# An antibody Fv against a SPOR domain-containing protein from Moorena

Target, the Moorena SPOR domain-containing protein: MSYSQRLYPWALIRLLPKMQRMVVRRFRNRSDAEGHLQALKRLMPDEKFIIIFDLPDPMEGESTDDESTDEES

Starting Fv: VH: QVQLVQSGAEVKKPGASVKVSCKASGYTFIHRYIHWVRQAPGQGLEWMGWIRPNFGKTNYAQKFQGRVTMTRDTSISTAYMELSRLRSDDTAVYYCARFTPVDPDNYSLALDYWGQGTLVTVSS VL: DIQMTQSPSSLSASVGDRVTITCRASQSIYDVLNWYQQKPGKAPKLLIYAASSLQSGVPSRFSGSGSGTDFTLTISSLQPEDFATYYCQQSYSDPWTFGQGTKVEIK

In silico complex, binder last:
Amino acid sequence: MSYSQRLYPWALIRLLPKMQRMVVRRFRNRSDAEGHLQALKRLMPDEKFIIIFDLPDPMEGESTDDESTDEES
Amino acid sequence: QVQLVQSGAEVKKPGASVKVSCKASGYTFIHRYIHWVRQAPGQGLEWMGWIRPNFGKTNYAQKFQGRVTMTRDTSISTAYMELSRLRSDDTAVYYCARFTPVDPDNYSLALDYWGQGTLVTVSS
Amino acid sequence: DIQMTQSPSSLSASVGDRVTITCRASQSIYDVLNWYQQKPGKAPKLLIYAASSLQSGVPSRFSGSGSGTDFTLTISSLQPEDFATYYCQQSYSDPWTFGQGTKVEIK
């Protein structure tokens, strides 16, 4: 998990063939992501871009929830 | 390393045309737009337009529409800008610059590498 | 067309000074704003893109901030190699436009 992901939770994503995706840039606020989206769509009108609110799950590799779940199971 | 190497300085008379070349190296030429920007002596920078080398699509600033033609030859990784019906206020240094709107290693809506510039002097 | 107005047009400073240059857009460009450095007889060099992102190989004493219409380039401790002209540029909308430039000179 990168430091920038916590500070810049808005991700501008380029959707690629075969369900692939690429993070184009992360932003602190949605407004700036929208501005970049508008600029990119003018230049690349046939490409698909989306904006998502994306905070990585820092606990996915840690066993906090898994330890609780495994004990109940 | 990324390099953009431009053709040499030119002196032209009013009414003539000039064609400036820009040879790219150090990256995949067809993957990046080339922009042209000029700078009159003692003045600021003026955007002229871009060409997308893969299919040769262009977009010109309205000021230059009808006088500018941007082309490329992908076999030698070279972009060209031709300006016709030259007048004295076209005297400037003409730059080519690389643009990459989407790049896994370096995203920017900016001109990240520039040629050395080509001085075009228009005088009687 | 979106006009970009820089302030000041020129300034004199000493090595080690903190230098601040401002750029104002005539309408919102969000953060789609770049900064370039140009030395005499040389091509411009990209310093900052997307208002605040430092281009690879650019010293960390350079920083940028702002969004919307008001933007700032800061040099935290001016070095001898920083005496140059600085341009802001919007790449939000056609035509792309530059500020008139700010010349930074040695005092």

The site spans a helix from S31 to L43, the following loop residues M44 and D46, and strand residues R14, M22 to R25 and F49. Target residues have no prefix, while H: and L: mark the binder's heavy and light chains, each numbered sequentially.

Initially, CDR-H3 covers the hydrophobic surface around V24 and L40, and the light chain follows the helix from S31 to R42. All structures and effects on binding come from a predictive model, not from measurement. Each mutant is built from and compared with the reference, the best design so far.

## Mutant 1: H:F99L, L:V32F, L:S91L

H:F99 rests on L43, L:V32 lies against H36, and L:S91 grazes A39. By the model, the mutant is far less likely to bind. It has no reliable pose, so any reason is a guess, but two enlarged light-chain residues may crowd the helix.

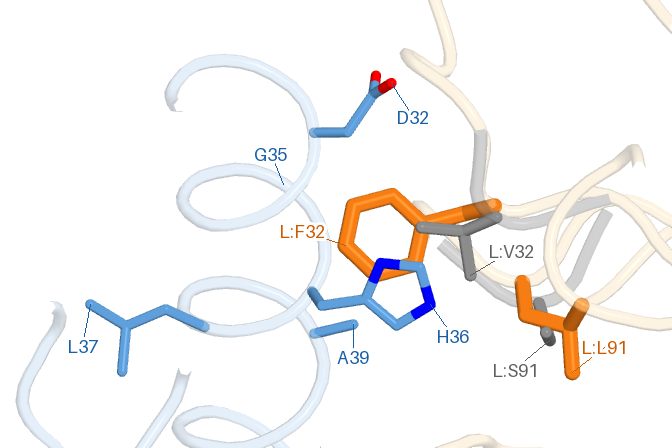
L:V32F and L:S91L overlaid on the reference pose near G35, H36 and A39, with old side chains gray, new ones orange and target residues blue. Here and below, any dashes link polar atoms that lie close in one sampled model; only those that persist from model to model count as bonds in the text.

## Mutant 2: H:R52Y, L:V32F

Aromatic rings replace H:R52, which has no stable target contact, and L:V32, which touches H36. Binding is predicted to be much less likely, and the Fv cannot be placed with confidence. Suspicion falls on L:V32F, shared with mutant 1.

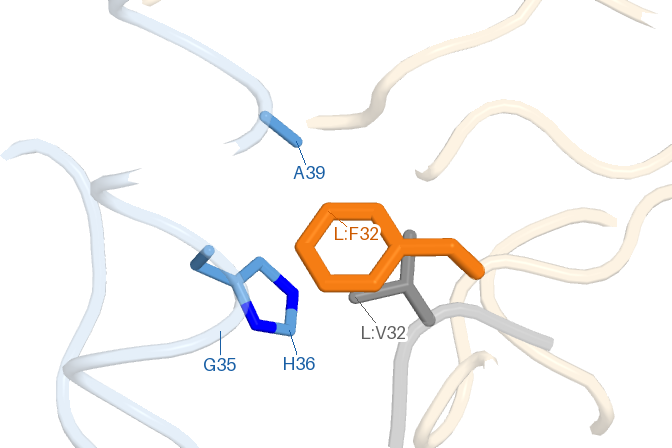
L:V32F beside G35, H36 and A39.

## Mutant 3: H:Y107V, H:L109V, L:S53Q

In CDR-H3, H:Y107 spans V24, R25, H36 and L40, while H:L109 meets H36 and L40. L:S53 hydrogen-bonds to R25. The model finds this mutant less likely to bind and leaves its pose uncertain. Short valines probably cannot fill the space between strand and helix.

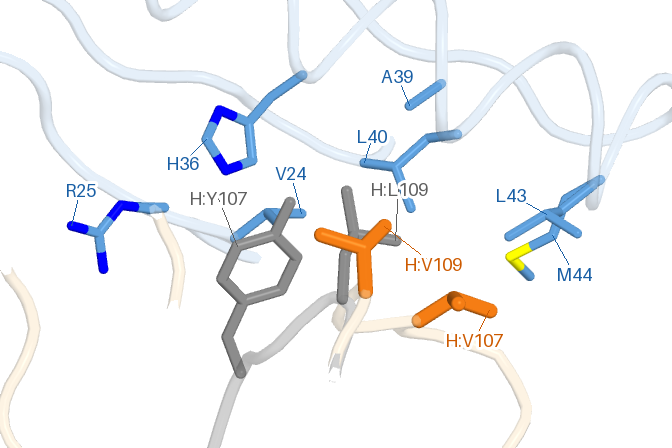
H:Y107V and H:L109V overlaid on the reference pose near V24, R25, H36 and L40.

## Mutant 4: H:P101M, H:L109Y, L:Y92Q

H:P101 touches M44, and H:L109 touches H36 and L40. L:Y92 lies on G35 and Q38, hydrogen-bonding to Q38 and, through its backbone, to R42. The predicted chance of binding falls sharply. No dependable pose emerges, though losing the proline's rigidity or the tyrosine's flat surface could matter.

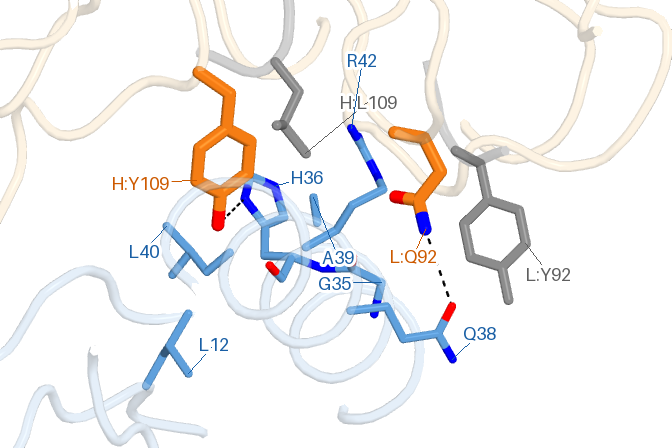
H:L109Y and L:Y92Q with G35, H36, Q38, L40 and R42.

## Mutant 5: L:V32F, L:S93D

L:V32 sits against H36, and L:S93 in CDR-L3 only brushes R42. This pair is less likely to bind, by the model.

L:F32 reaches A39 as well as H36, and salt bridges form from L:D93 to R42, L:D31 to R25 and H:R52 to D46. However, H:Y33 loses its hydrogen bond to the L43 backbone, and H:V102 leaves M22 and F49. The larger ring may shift the Fv at the heavy chain's expense.

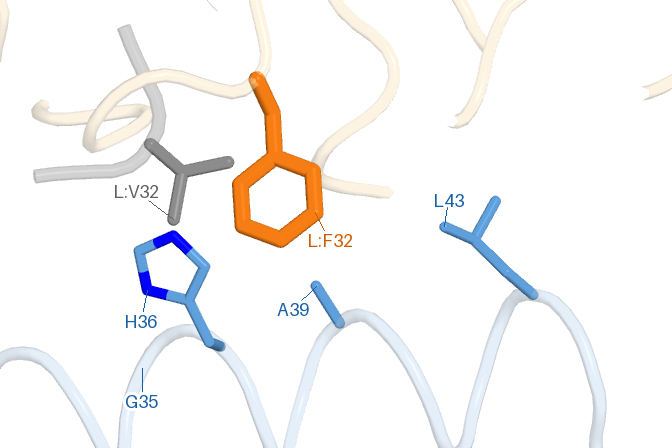
L:V32F among G35, H36, A39 and L43.

## Mutant 6: H:Y33M, H:P101R, L:Y92T

H:Y33 hydrogen-bonds to the L43 backbone, H:P101 meets M44, and L:Y92 engages G35, Q38 and R42. The model rates binding far less likely and settles on no pose. Plausible costs include the lost tyrosine hydroxyls and a new charge beside hydrophobic M44.

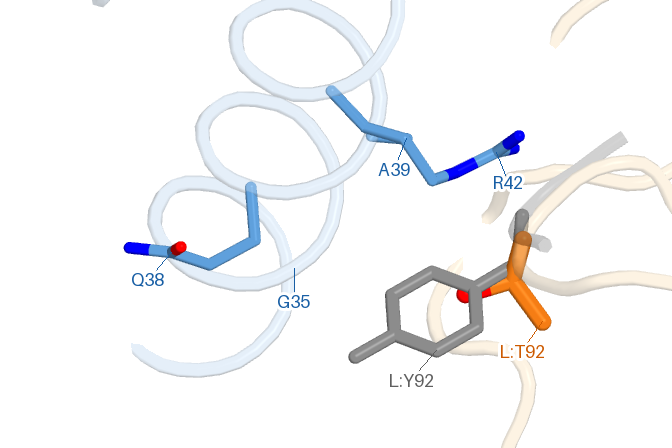
L:Y92T next to G35, Q38, A39 and R42.

## Mutant 7: H:F55N, H:F99L, H:L111F, L:D94N

Of these positions, only H:F99 has a steady target partner, L43. The mutant is predicted to be more likely to bind and becomes the reference, with all four changes kept.

H:L99 still touches L43, and H:Y33 now rests against it too. H:V102 gives up M22 and F49, and H:L109 gives up H36. Leucine seems sufficient at H:99, but these contacts do not explain the gain.

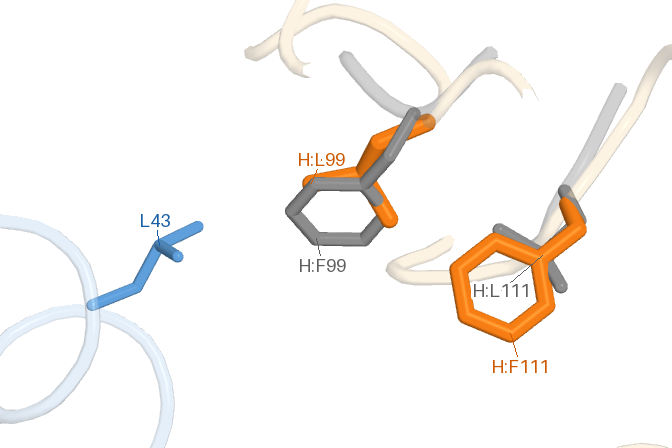
H:F99L and H:L111F with L43.

## Mutant 8: H:K57R, H:L109H, L:S53A, L:S93D

H:L109 contacts L40, and L:S53 hydrogen-bonds to R25. H:K57 skims P45 and D46, as L:S93 does R42. By the model, binding becomes much less likely, with no trustworthy pose. A polar histidine may suit L40 poorly, and alanine has no hydroxyl to offer R25.

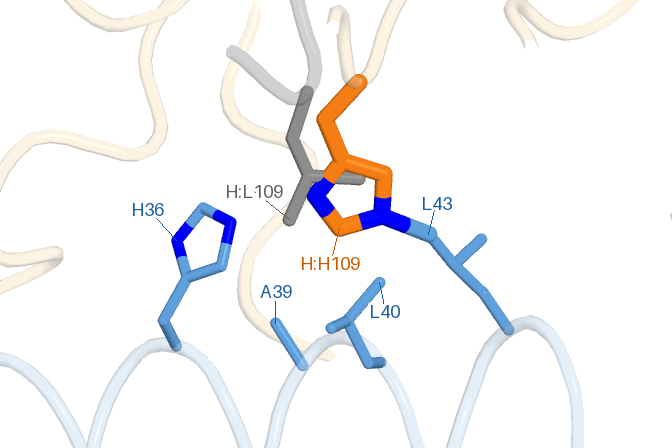
H:L109H near H36, A39, L40 and L43.

## Mutant 9: H:V102A, L:S91R, L:S93G

H:V102 sits on V24 and L40, while L:S91 and L:S93 lightly touch A39 and R42, respectively. The mutant is computed to be far less likely to bind. Its placement is unresolved, but alanine may leave a hydrophobic gap, and arginine may be too bulky beside A39.

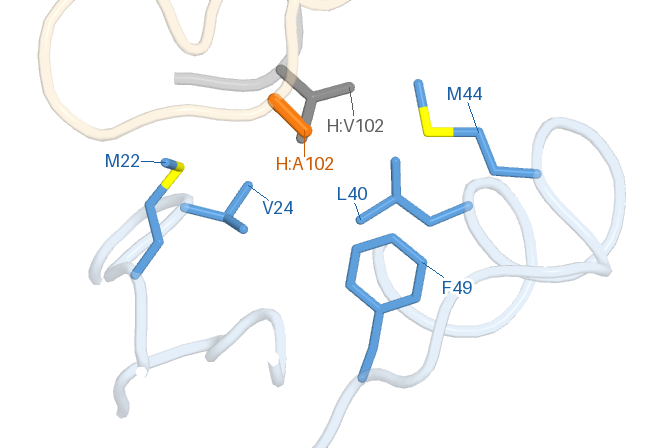
H:V102A among M22, V24, L40, M44 and F49.

## Mutant 10: L:V32F, L:S93D

The changes of mutant 5 return on the current reference, where L:V32 touches G35 and H36 and L:S93 grazes R42. The modelled likelihood of binding drops steeply.

Again L:F32 reaches A39, L:D93 pairs with R42 and L:D31 pairs with R25. Again H:V102 loses contact, this time with V24. Added salt bridges apparently cannot offset a poorer fit across the site.

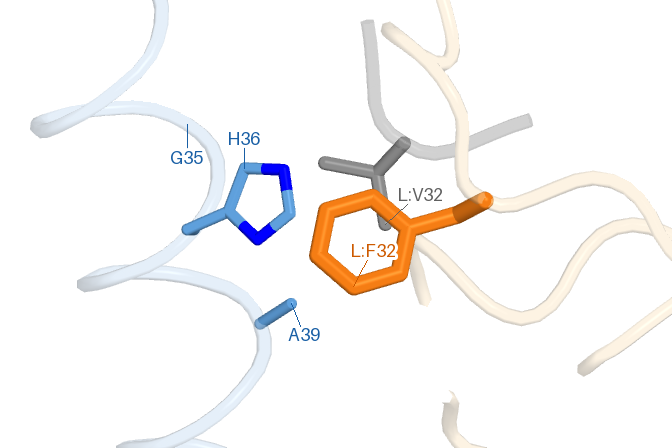
L:V32F against G35, H36 and A39.

## Mutant 11: H:R52H, L:Y49W, L:Y92N

H:R52 has marginal contact with M44 and E47, as framework residue L:Y49 has with R25. L:Y92 covers G35, Q38 and R42. The model judges this mutant much less likely to bind and gives no firm pose. Shrinking L:Y92, the most engaged of the three, is the likeliest cause.

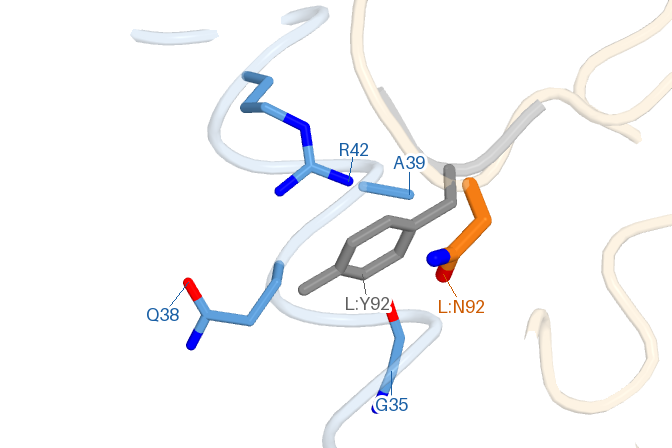
L:Y92N beside G35, Q38, A39 and R42.

## Mutant 12: H:Y107F, L:Y30F, L:V32T, L:S93L

H:Y107 contacts V24, R25, H36 and L40, and in this reference hydrogen-bonds to H36. L:Y30 touches S31 and G35, L:V32 touches G35 and H36, and L:S93 brushes R42. Binding is far less likely, according to the model.

H:F107 keeps only V24 and L40. L:F30 adds D32, L:T32 loses G35, and L:L93 leans on R42. The H:Y107 hydroxyl may anchor the ring at H36, although the other changes could share the blame.

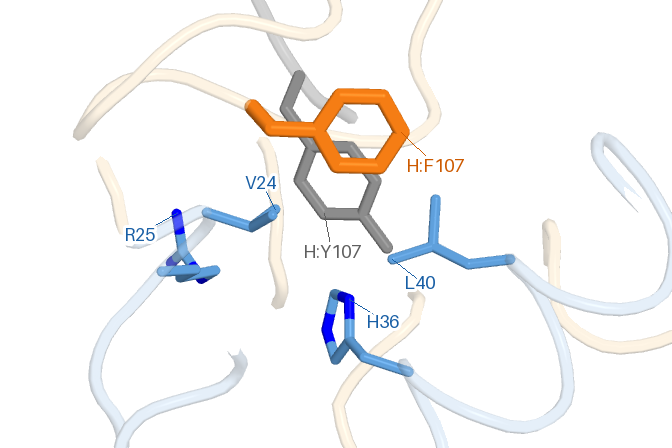
H:Y107F with V24, R25, H36 and L40.

## Mutant 13: H:D105G, L:S93D

H:D105 in CDR-H3 has no lasting target contact, and L:S93 just reaches R42. By the model, this mutant is more likely to bind, so both changes enter the reference.

L:D93 lies against R42 and forms a salt bridge, H:G105 grazes V24, and H:L109 leaves L40. The charge pair probably helps, though glycine may also relax the loop. The result points to L:V32F as the liability in mutants 5 and 10.

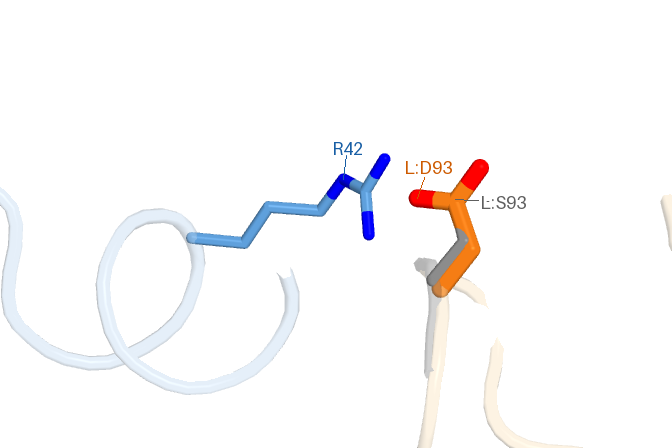
L:S93D beside R42.

## Mutant 14: H:R52Y, H:T100S, L:A50S

H:R52 now sits near R14, another positive charge. H:T100 has no regular target partner, and L:A50 skims R25 and H36. The model finds binding more likely, and all three changes are carried forward.

L:S50 takes over the hydrogen bond to R25 from L:S53. H:Y52 and H:S100 make no stable target contact, while contacts are gained from H:L99 to L43 and from L:Y30 to E34. Less repulsion at R14 and a better-placed partner for R25 may both contribute.

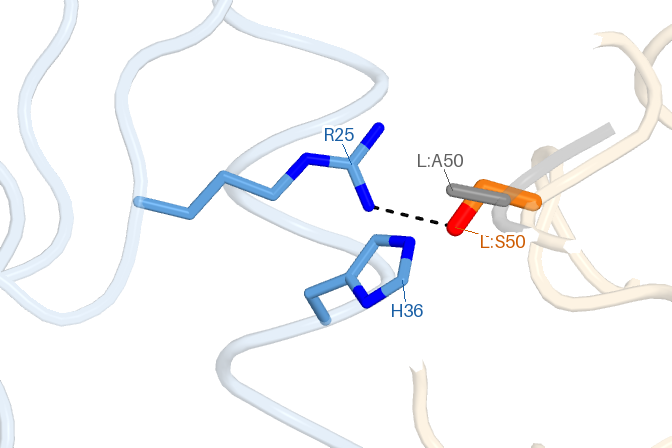
L:A50S near R25 and H36.

## Mutant 15: H:L99F, L:V32F, L:D93S

Two reversions accompany L:V32F. H:L99 touches L43, L:V32 meets G35 and H36, and L:D93 pairs with R42. The mutant is predicted to be far less likely to bind and lacks a reliable pose. It plausibly combines crowding at the helix with a missing salt bridge.

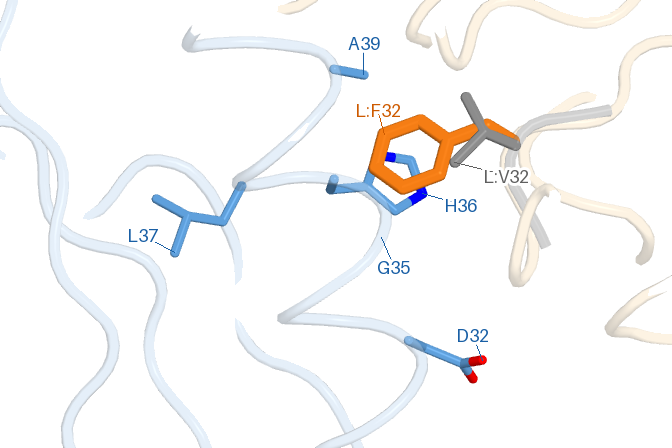
L:V32F overlaid on the reference pose near G35, H36 and A39.

## Mutant 16: H:Y33H, H:V102A, L:D31S

H:Y33 rests on L43, and H:V102 on V24 and L40. L:D31 hydrogen-bonds to H36 but lies against the like-charged D32. Binding is less likely, by the model.

H:H33 keeps L43 and hydrogen-bonds to its backbone, and L:S31 hydrogen-bonds to D32. Yet H:A102 merely grazes M22, and H:Y107 loses H36. Those losses seem to outweigh the new polar contacts, even with H:L109 back on L40.

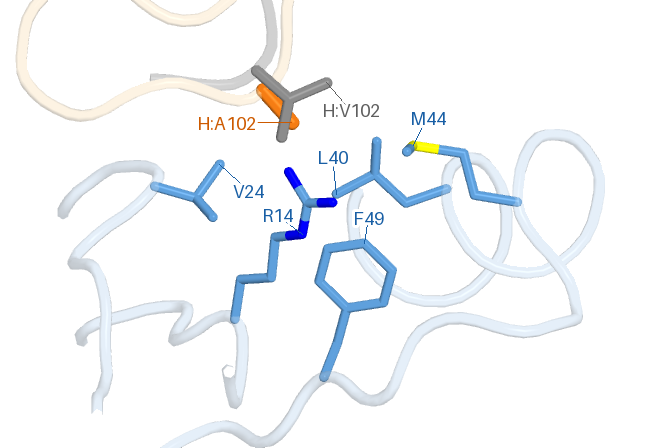
H:V102A with V24, L40, M44 and F49.

## Mutant 17: H:Y107Q, L:Y92T

H:Y107 links V24 and R25 to H36 and L40, while L:Y92 lies along G35, Q38 and R42. The model makes this mutant much less likely to bind.

H:Q107 retains only V24, and L:T92 only the backbone hydrogen bond to R42, which needs no particular side chain. Smaller polar residues appear unable to replace the rings' broad surfaces.

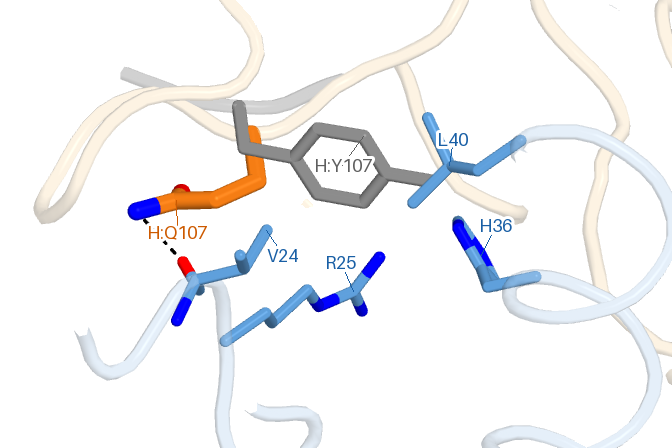
H:Y107Q among V24, R25, H36 and L40.

## Mutant 18: H:Y107M, L:Y30W, L:Y49V, L:D93E

H:Y107 bridges strand and helix, and L:Y30 touches E34 and G35 and hydrogen-bonds to Q38. L:Y49 brushes R25, and L:D93 pairs with R42. Binding is computed to be far less likely, with no clear pose. Glutamate preserves the charge, so the lost hydrogen-bonding tyrosines are the stronger suspects.

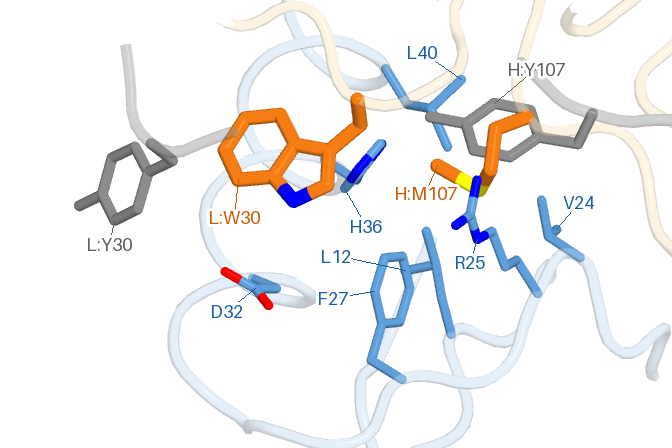
H:Y107M and L:Y30W with V24, R25, D32, H36 and L40.

## The final design

Mutant 14 is the best overall and, by the model, is far more likely to bind than the start. It carries H:R52Y, H:F55N, H:F99L, H:T100S, H:D105G, H:L111F, L:A50S, L:S93D and L:D94N. Its interface is confidently predicted and also includes a salt bridge from H:K57 to D46.

Final Fv: VH: QVQLVQSGAEVKKPGASVKVSCKASGYTFIHRYIHWVRQAPGQGLEWMGWIYPNNGKTNYAQKFQGRVTMTRDTSISTAYMELSRLRSDDTAVYYCARLSPVDPGNYSLAFDYWGQGTLVTVSS VL: DIQMTQSPSSLSASVGDRVTITCRASQSIYDVLNWYQQKPGKAPKLLIYSASSLQSGVPSRFSGSGSGTDFTLTISSLQPEDFATYYCQQSYDNPWTFGQGTKVEIK

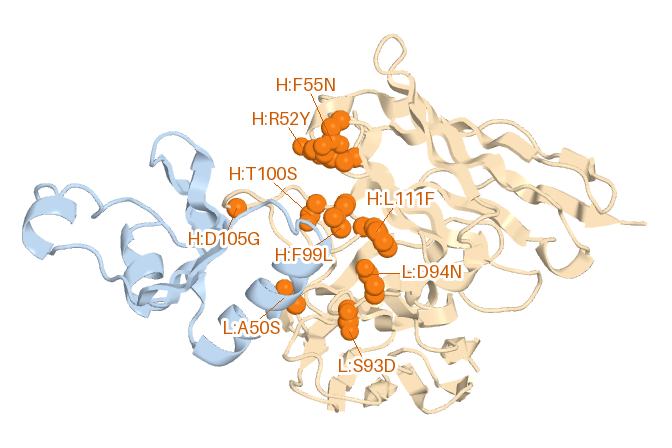
The final complex, with the target pale blue, the binder pale orange and side chains that differ from the start as orange spheres.

## What this target wants from a binder

No change is tested alone, so preferences at single positions are inferences. The predictions favor hydrophobic cover from the heavy chain: H:V102 on V24 and L40, H:P104 on M22 and V23, and H:Y33, H:W50 and H:L99 around L43. They also favor tyrosine at H:107 and L:92, and probably L:30, where a ring supplies surface and a hydroxyl can bond to H36 or Q38.

Around this core, the favored designs complement the target's arginines, with aspartate at L:93 for R42, serine at L:50 for R25 and an uncharged residue at H:52 in place of the arginine near R14.

The predictions argue against bulk at L:32 or L:91 beside the helix, shrinking H:V102, and replacing H:Y107, H:L109 or L:Y92. Extra salt bridges and hydrogen bonds appear to raise the predicted chance of binding only while H:V102 and H:Y107 stay seated between strand and helix.